Scientist: The target is a putative arsenate reductase, ArsC, from the Terrabacteria group: MTHATDGLPGREVLDQLDRITDELTDRFHGTFGRETVEHFVEETFRLLDRSATVKIYLPTLTAHFARERLVDLAKVDGLTLVTAPQVLFVCVHNVGRSQLAAALLNHHAFGHVMVRSAGSQPQGEIPPVITEALGELDIQLAGAFPKPLTDEVVRAADVVVTMGCGDACPIFPGKRYLDWDVADPMGQPLSVVRGIRDDIGRRVRHLLDELID

The starting design is a 64-residue minibinder: NIEEIIEAFKEFEEAAKKLIPKDDSEGKAILASLKYEVERSKDEDDAQFYYNALKDFRKLVKKQ

Predicted structure:
Amino acid sequence: MTHATDGLPGREVLDQLDRITDELTDRFHGTFGRETVEHFVEETFRLLDRSATVKIYLPTLTAHFARERLVDLAKVDGLTLVTAPQVLFVCVHNVGRSQLAAALLNHHAFGHVMVRSAGSQPQGEIPPVITEALGELDIQLAGAFPKPLTDEVVRAADVVVTMGCGDACPIFPGKRYLDWDVADPMGQPLSVVRGIRDDIGRRVRHLLDELID
Amino acid sequence: NIEEIIEAFKEFEEAAKKLIPKDDSEGKAILASLKYEVERSKDEDDAQFYYNALKDFRKLVKKQ
Repeated sequence: MTHATDGLPGREVLDQLDRITDELTDRFHGTFGRETVEHFVEETFRLLDRSATVKIYLPTLTAHFARERLVDLAKVDGLTLVTAPQVLFVCVHNVGRSQLAAALLNHHAFGHVMVRSAGSQPQGEIPPVITEALGELDIQLAGAFPKPLTDEVVRAADVVVTMGCGDACPIFPGKRYLDWDVADPMGQPLSVVRGIRDDIGRRVRHLLDELID
Repeated sequence: NIEEIIEAFKEFEEAAKKLIPKDDSEGKAILASLKYEVERSKDEDDAQFYYNALKDFRKLVKKQ
């Protein structure tokens, strides 16, 4: 429960978070009880609040990320049928490289790979030039907001790909870890971002070929 | 049925596009993400979840 003071969410937002909790409790019926779902929704809101530049969309972002976290938790706990390999892309802020990589893999995989992204220090907003560069290929962003690393998102991944975040991502046994030396698109014009997008695209397609072989 | 939910989503998506300010790149990215998730939903519960998220998102945009 959050207080209504000091810039915290008002009653309408709290009501929206309650509806999200109810919807996710129904969605995960038989897997998680309401107390667990409520905990994840509330925690997710607080986590995203730390990184959000623009706060008005926090309830929508919370709905999206909390659902992903609960899906991953169910997988980690062995409570769901695992039907697809899962890839986690990690960069520092989760507004550039990891967002490009996630969008490109989502696009090429056609639903055969579950894709996540996170930042070791999530911050900022996705620059419009990133959206523009993907739009030139008719590719839409998915999960397009900065998200922190969480225990379940790392543990649920089969492949973890880091891009410029050093040793920030926890290492667990039984996972494939890749480190891609990819240029940082932050502050770059579209002409440079195209090159970075295309570099990531080549790496993504090679990874996808290995996953579906 | 999931097809009816996706069709309703598309109607609300068009309305939401008109409401998002021209310089609100975050709002545009969120709308695109919701669209992506609805279109790849495997069952009615997922599609309904993201459709409800769109309806609430639109209310947030209007309050801007």

Where does it sit?

Colleague: The structures and the effect of every substitution are computed predictions, not measurements. The binder's second and third helices lie across a mostly helical site. The target offers a packing surface around Val54, Tyr57, Pro59 and Thr60, a charged region including Arg19, Glu23, Arg27 and Arg67, and loops carrying Glu125 and Ala142 to Ala144.

Scientist: The first trial changes the binder by Lys42→Thr/Asp46→Tyr. Is that favourable or unfavourable for binding?

Colleague: Strongly unfavourable, by prediction. Binder position 42, in a loop, has no steady target contact with either side chain. Asp46, on the binder's third helix, forms salt bridges with target Arg27 and Arg67, whereas tyrosine only rests against Arg67. The hydrogen bond from binder Glu37 to target His64 also goes. Removing a negative charge from between the arginines is the likely cost, though the substitutions are not tested separately.

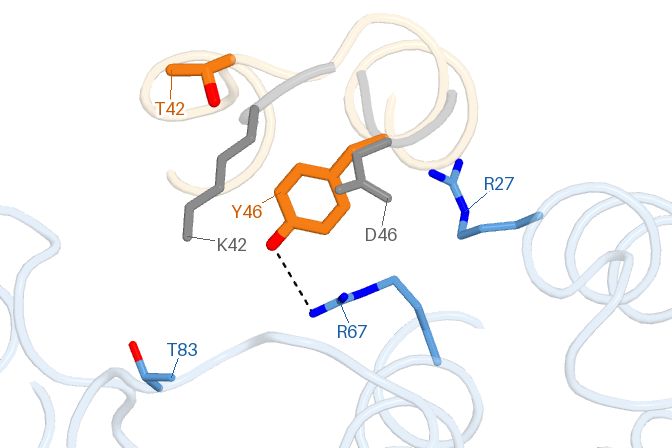
Asp46→Tyr and Lys42→Thr with target Arg27, Arg67 and Thr83; in close-ups, old side chains are gray, new ones orange and target residues blue. In every panel, a dashed line is a polar contact in that particular model; some don't hold up in repeat predictions, and the text doesn't count them.

Scientist: What consequence does Leu60→Tyr have for binding?

Colleague: Predicted binding becomes much weaker. Leu60, late in the binder's third helix, sits against target Tyr57 and Pro59. Tyrosine keeps Pro59, reaches target Ile56 and hydrogen-bonds to Gln16, but leaves Tyr57. The new contacts apparently do not replace leucine's compact fit.

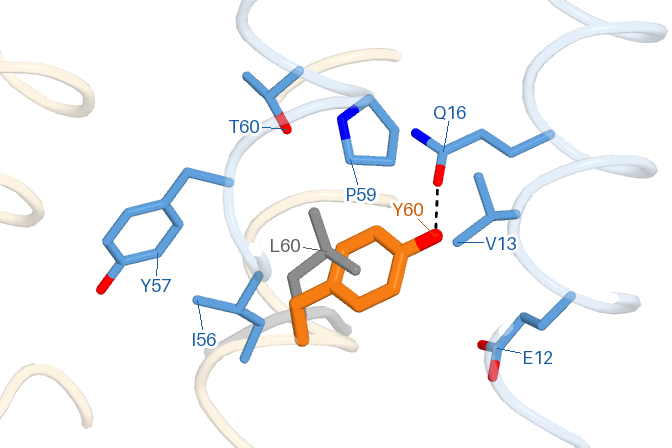
Leu60→Tyr with target Gln16, Ile56, Tyr57 and Pro59.

Scientist: Is the Ala29→Gly variant a weaker or stronger partner for the target?

Colleague: Weaker, the prediction suggests, so the starting design stays. Ala29, on the binder's second helix, just grazes target Ala144. Glycine loses that touch, and binder Leu34 comes away from target Thr60. Glycine's flexibility may also make the helix less stable.

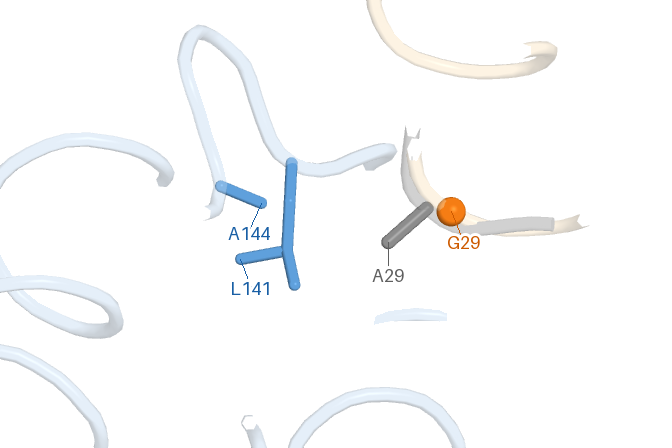
Ala29→Gly with target Leu141 and Ala144.

Scientist: What does Glu26→Leu do to binding?

Colleague: It strengthens predicted binding. Glu26, early in the binder's second helix, lies against target Val54 and Tyr57, with its negative charge close to target Glu125. Leucine keeps that packing, and probably helps by removing the repulsion and offering a more hydrophobic surface. Binder Leu34 loses target Thr60 here too, so that loss alone hardly explains the previous trial. This becomes the best design so far, and Leu26 is carried forward.

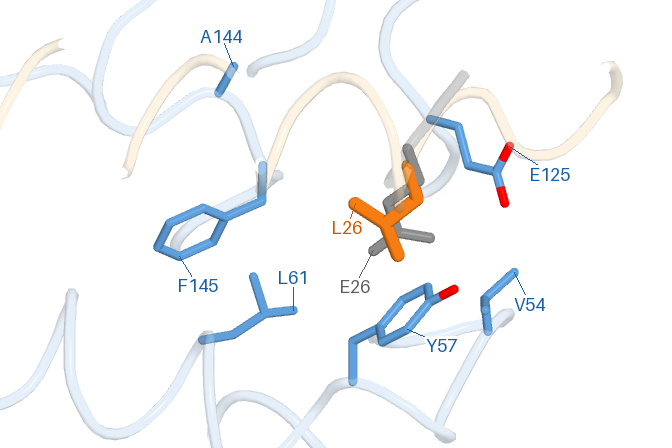
Glu26→Leu with target Val54, Tyr57 and Glu125.

Scientist: On that design, is Asp24→Phe/Tyr36→Ala favourable or unfavourable?

Colleague: Very unfavourable, as modelled. Asp24, in a binder loop, touches and hydrogen-bonds to target Tyr57, while Tyr36, on the binder's second helix, meets target Ala142. The variant cannot be placed reliably, so its contacts are unknown. Phenylalanine's side chain cannot make that hydrogen bond and alanine offers little to pack with, so either could be responsible.

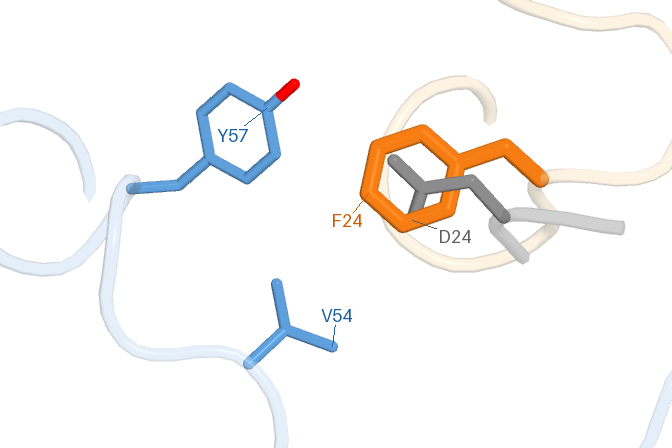
Asp24→Phe with target Val54 and Tyr57.

Scientist: What is the consequence of Ser25→Tyr?

Colleague: Essentially none for predicted binding, and it is not kept. Ser25, at the start of the binder's second helix, hydrogen-bonds to target Glu125. Tyrosine leans on target Pro128 instead, and binder Tyr36 gains a hydrogen bond to target Asn106. The gains and the loss may roughly cancel.

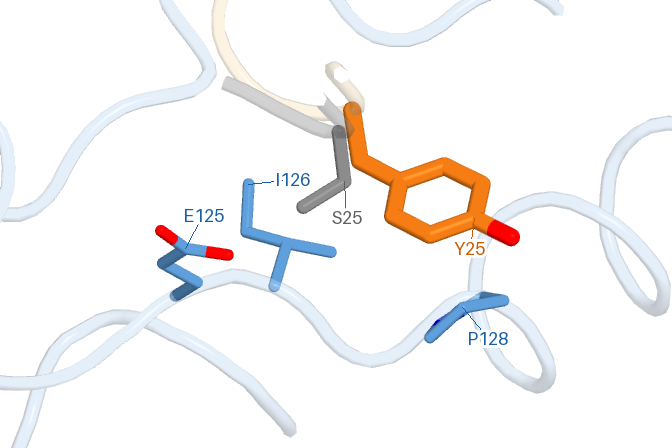
Ser25→Tyr with target Glu125, Ile126 and Pro128.

Scientist: Is the Tyr36→Phe/Tyr50→Trp variant a weaker or stronger partner?

Colleague: Stronger, it appears from the prediction. Binder Phe36 keeps target Ala142 and adds packing against Asn106. On the binder's third helix, Trp50 gives up tyrosine's hydrogen bond to target Arg67 but lies against both Arg67 and His64. Binder Leu34 also regains target Thr60. A broad ring system plausibly suits the flat faces of arginine and histidine, but neither substitution can be credited alone. Both join Leu26 in the best design so far.

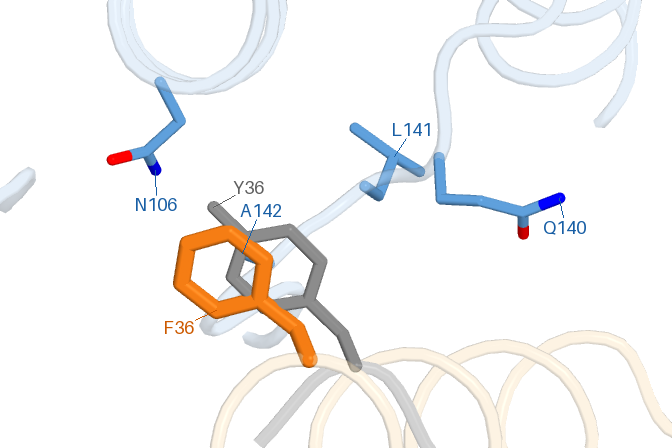
Tyr36→Phe with target Asn106, Gln140, Leu141 and Ala142.

Scientist: What does Gly27→Ala do?

Colleague: Nothing notable; computed binding holds steady. Gly27, on the binder's second helix, only brushes target Tyr57, and alanine's methyl group makes fuller contact. That seems too small an addition to matter, and glycine stays.

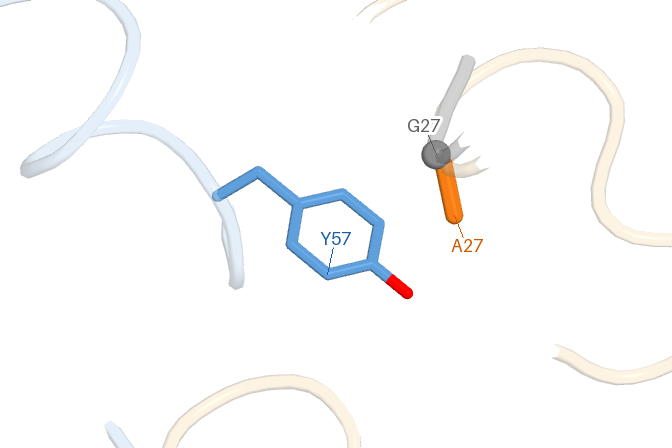
Gly27→Ala with target Tyr57.

Scientist: Is Glu7→Lys/Glu14→Lys favourable or unfavourable?

Colleague: Neither; it looks neutral in the prediction and is not kept. Both positions are on the binder's first helix, with no lasting target contact before or after, which probably explains why reversing their charges matters so little.

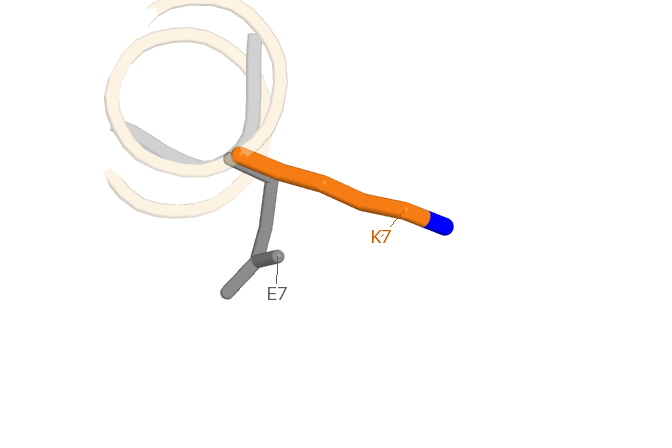
Glu7→Lys, with no target residue close enough to draw.

Scientist: What consequence does Gly27→Trp/Asn52→Lys have?

Colleague: Binding is expected to become far weaker. Beforehand, binder Gly27 is just within reach of target Tyr57, and Asn52, on the binder's third helix, touches and hydrogen-bonds to target Glu23. The variant has no dependable placement from which to read new contacts. Tryptophan may be too large where alanine fits, or lysine may fail to reproduce asparagine's hydrogen bond despite its complementary charge.

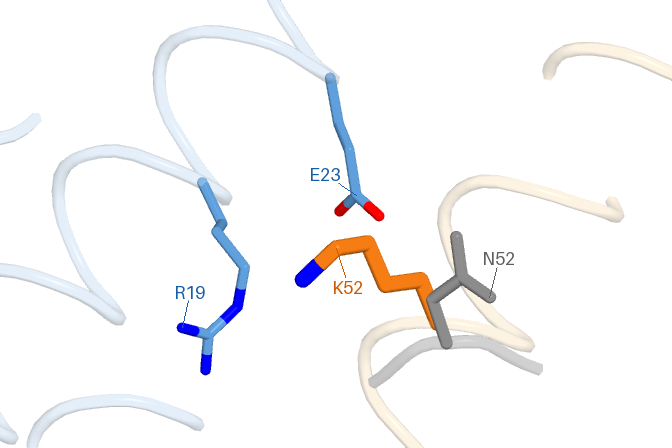
Asn52→Lys with target Arg19 and Glu23, the variant laid onto the earlier design's pose.

Scientist: Does Ser25→Gln make a weaker or stronger partner?

Colleague: Apparently neither, as modelled, so serine stays. In the best design so far, binder Ser25 only skims target Glu125 and Ile126, and glutamine touches target Pro128 just as lightly. Together with the tyrosine result, this suggests a tolerant position at the rim of the interface.

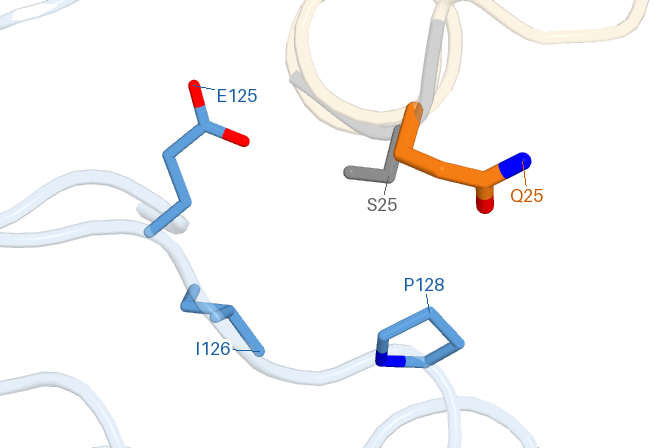
Ser25→Gln with target Glu125, Ile126 and Pro128.

Scientist: What does Ala15→Glu/Gly27→Ala do to binding?

Colleague: Predicted binding stays about level. Position 15, on the binder's first helix, makes no steady contact either way, and binder Ala27 again settles against target Tyr57 without evident benefit. Neither is carried forward.

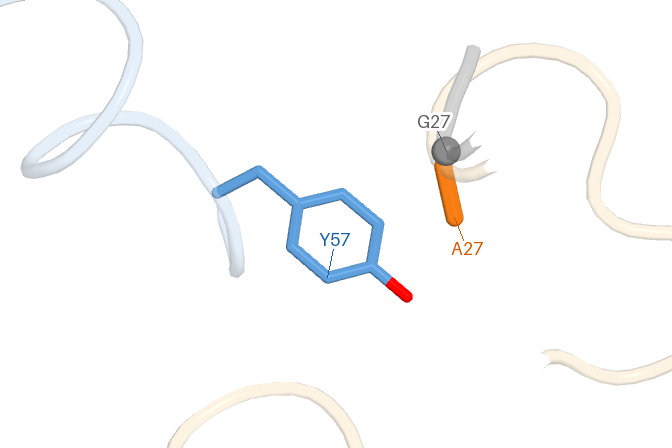
Gly27→Ala, from the paired substitution, with target Tyr57.

Scientist: Is Leu26→Glu/Trp50→Tyr favourable or unfavourable?

Colleague: Unfavourable, by prediction. It restores two starting residues while keeping binder Phe36. Binder Glu26 again brings its charge near target Glu125, and binder Tyr50 recovers the hydrogen bond to target Arg67 but loses His64. This agrees with the earlier gain from leucine alone, though it leaves tryptophan's own contribution unresolved.

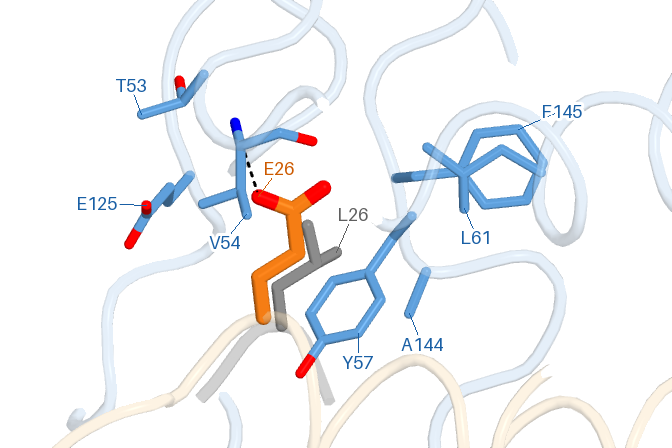
Leu26→Glu with target Val54, Tyr57 and Glu125.

Scientist: What consequence does Ala53→Leu have?

Colleague: Hardly any for computed binding, so alanine stays. Ala53, on the binder's third helix, scarcely reaches target Thr60, while leucine packs against Thr60 and Ala63. Meanwhile, binder Leu34 loses target Thr60, binder Asp56 loses target Gln16, and binder Glu37 loses its hydrogen bond to target His64. The extra bulk seems to gain contact at its neighbours' expense.

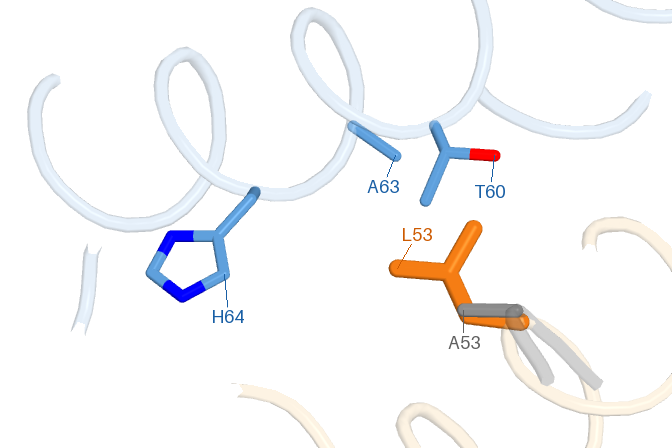
Ala53→Leu with target Thr60, Ala63 and His64.

Scientist: Is the Ser33→Gly/Phe49→Trp variant a weaker or stronger partner?

Colleague: Weaker, according to the prediction. Ser33, on the binder's second helix, hydrogen-bonds to the backbone of target Gly143 and Ala144, whereas glycine merely grazes that loop. On the binder's third helix, Trp49 meets the same target residues as phenylalanine: Glu23, Leu24, Ala63 and Arg67. Binder Ala32 gains target Gln140, but binder Leu34 and Glu37 part from target Thr60 and His64, respectively. Losing serine's anchor could be the cause, as could the larger ring shifting the helices.

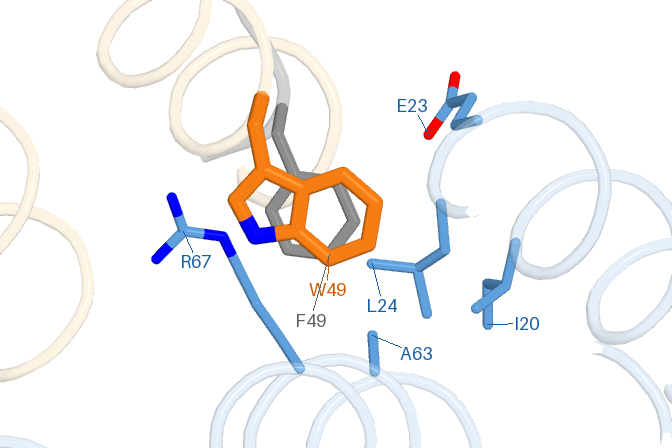
Phe49→Trp with target Ile20, Glu23, Leu24, Ala63 and Arg67.

Scientist: What does Arg40→Phe/Val61→Leu do?

Colleague: It greatly weakens predicted binding. Arg40, on the binder's second helix, lightly touches target Asn106, and phenylalanine lies against target Phe110 instead. Position 61, on the binder's third helix, meets target Tyr57 with either side chain, but neighbouring binder Leu60 loses its hold on that ring. Disturbed packing around Tyr57 is a plausible cause, although the loss of arginine cannot be excluded.

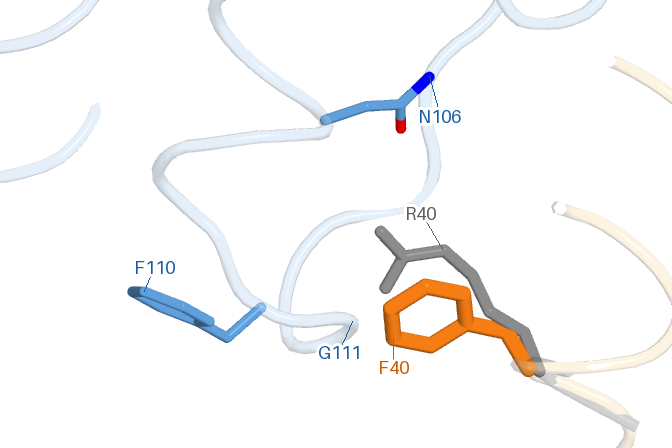
Arg40→Phe with target Asn106, Phe110 and Gly111.

Scientist: Is Leu60→Tyr favourable or unfavourable when made on the best design so far?

Colleague: Unfavourable again in the prediction, though less severely than on the starting design. This time binder Tyr60 keeps both of leucine's partners, target Tyr57 and Pro59, and adds Ile56, while binder Asp56 gains a hydrogen bond to target Gln16. These contacts do not explain the decline, and losing Tyr57 cannot account for both trials. Leucine's smaller, nonpolar shape may simply fit better.

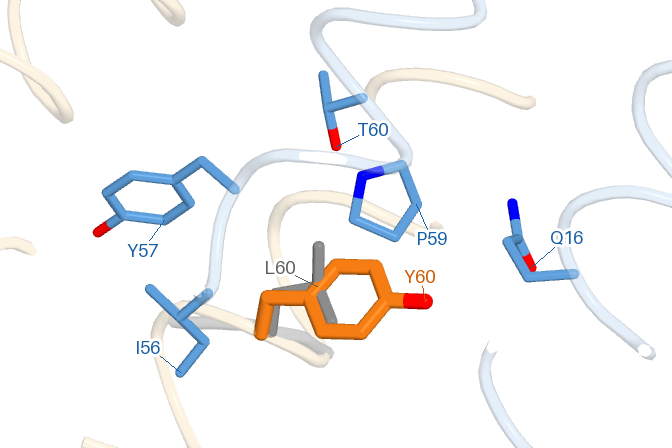
Leu60→Tyr with target Gln16, Ile56, Tyr57, Pro59 and Thr60.

Scientist: Which design is best overall?

Colleague: The one carrying Glu26→Leu/Tyr36→Phe/Tyr50→Trp. It is predicted to bind far better than the starting design, with a confidently modelled interface. Its sequence is: NIEEIIEAFKEFEEAAKKLIPKDDSLGKAILASLKFEVERSKDEDDAQFWYNALKDFRKLVKKQ

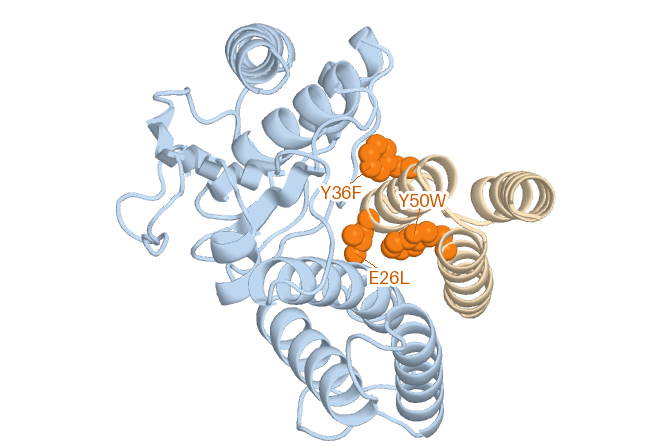
The whole final complex, with the target pale blue, the binder pale orange and the side chains that differ from the start as orange spheres.

Scientist: What does this target want from a binder?

Colleague: The predictions favour hydrophobic side chains around target Tyr57, supplied by binder Leu26, Ile30, Phe57, Leu60 and Val61, with a hydrogen bond from binder Asp24. The clearest single lesson is leucine in place of glutamate at binder position 26, near target Glu125. They also favour binder Phe36 and Trp50 as a pair, the first against target Asn106 and Ala142, the second against target His64 and Arg67. Binder Phe49 supplies another ring over target Leu24 and Ala63.

Around that packing, the best design keeps matched polar partners. Binder Asp46 pairs with target Arg27 and Arg67, binder Asn52 with target Glu23, and binder Ser33 with the target's loop backbone. Variants replacing these fare worse, though always with a second substitution present. Salt bridges from binder Asp56 and Lys63 to target Arg19 and Glu12, respectively, are modelled but untested.

The predictions argue against tyrosine at binder position 60 and glycine at 29 and, less certainly, against glycine at 33 or bulkier residues such as phenylalanine at 24 or 40, tryptophan at 27 or 49 and leucine at 61. The substitutions tried at position 25 and on the first helix make little difference. Added contact alone, as with binder Ala27 or Leu53, is not enough to improve predicted binding.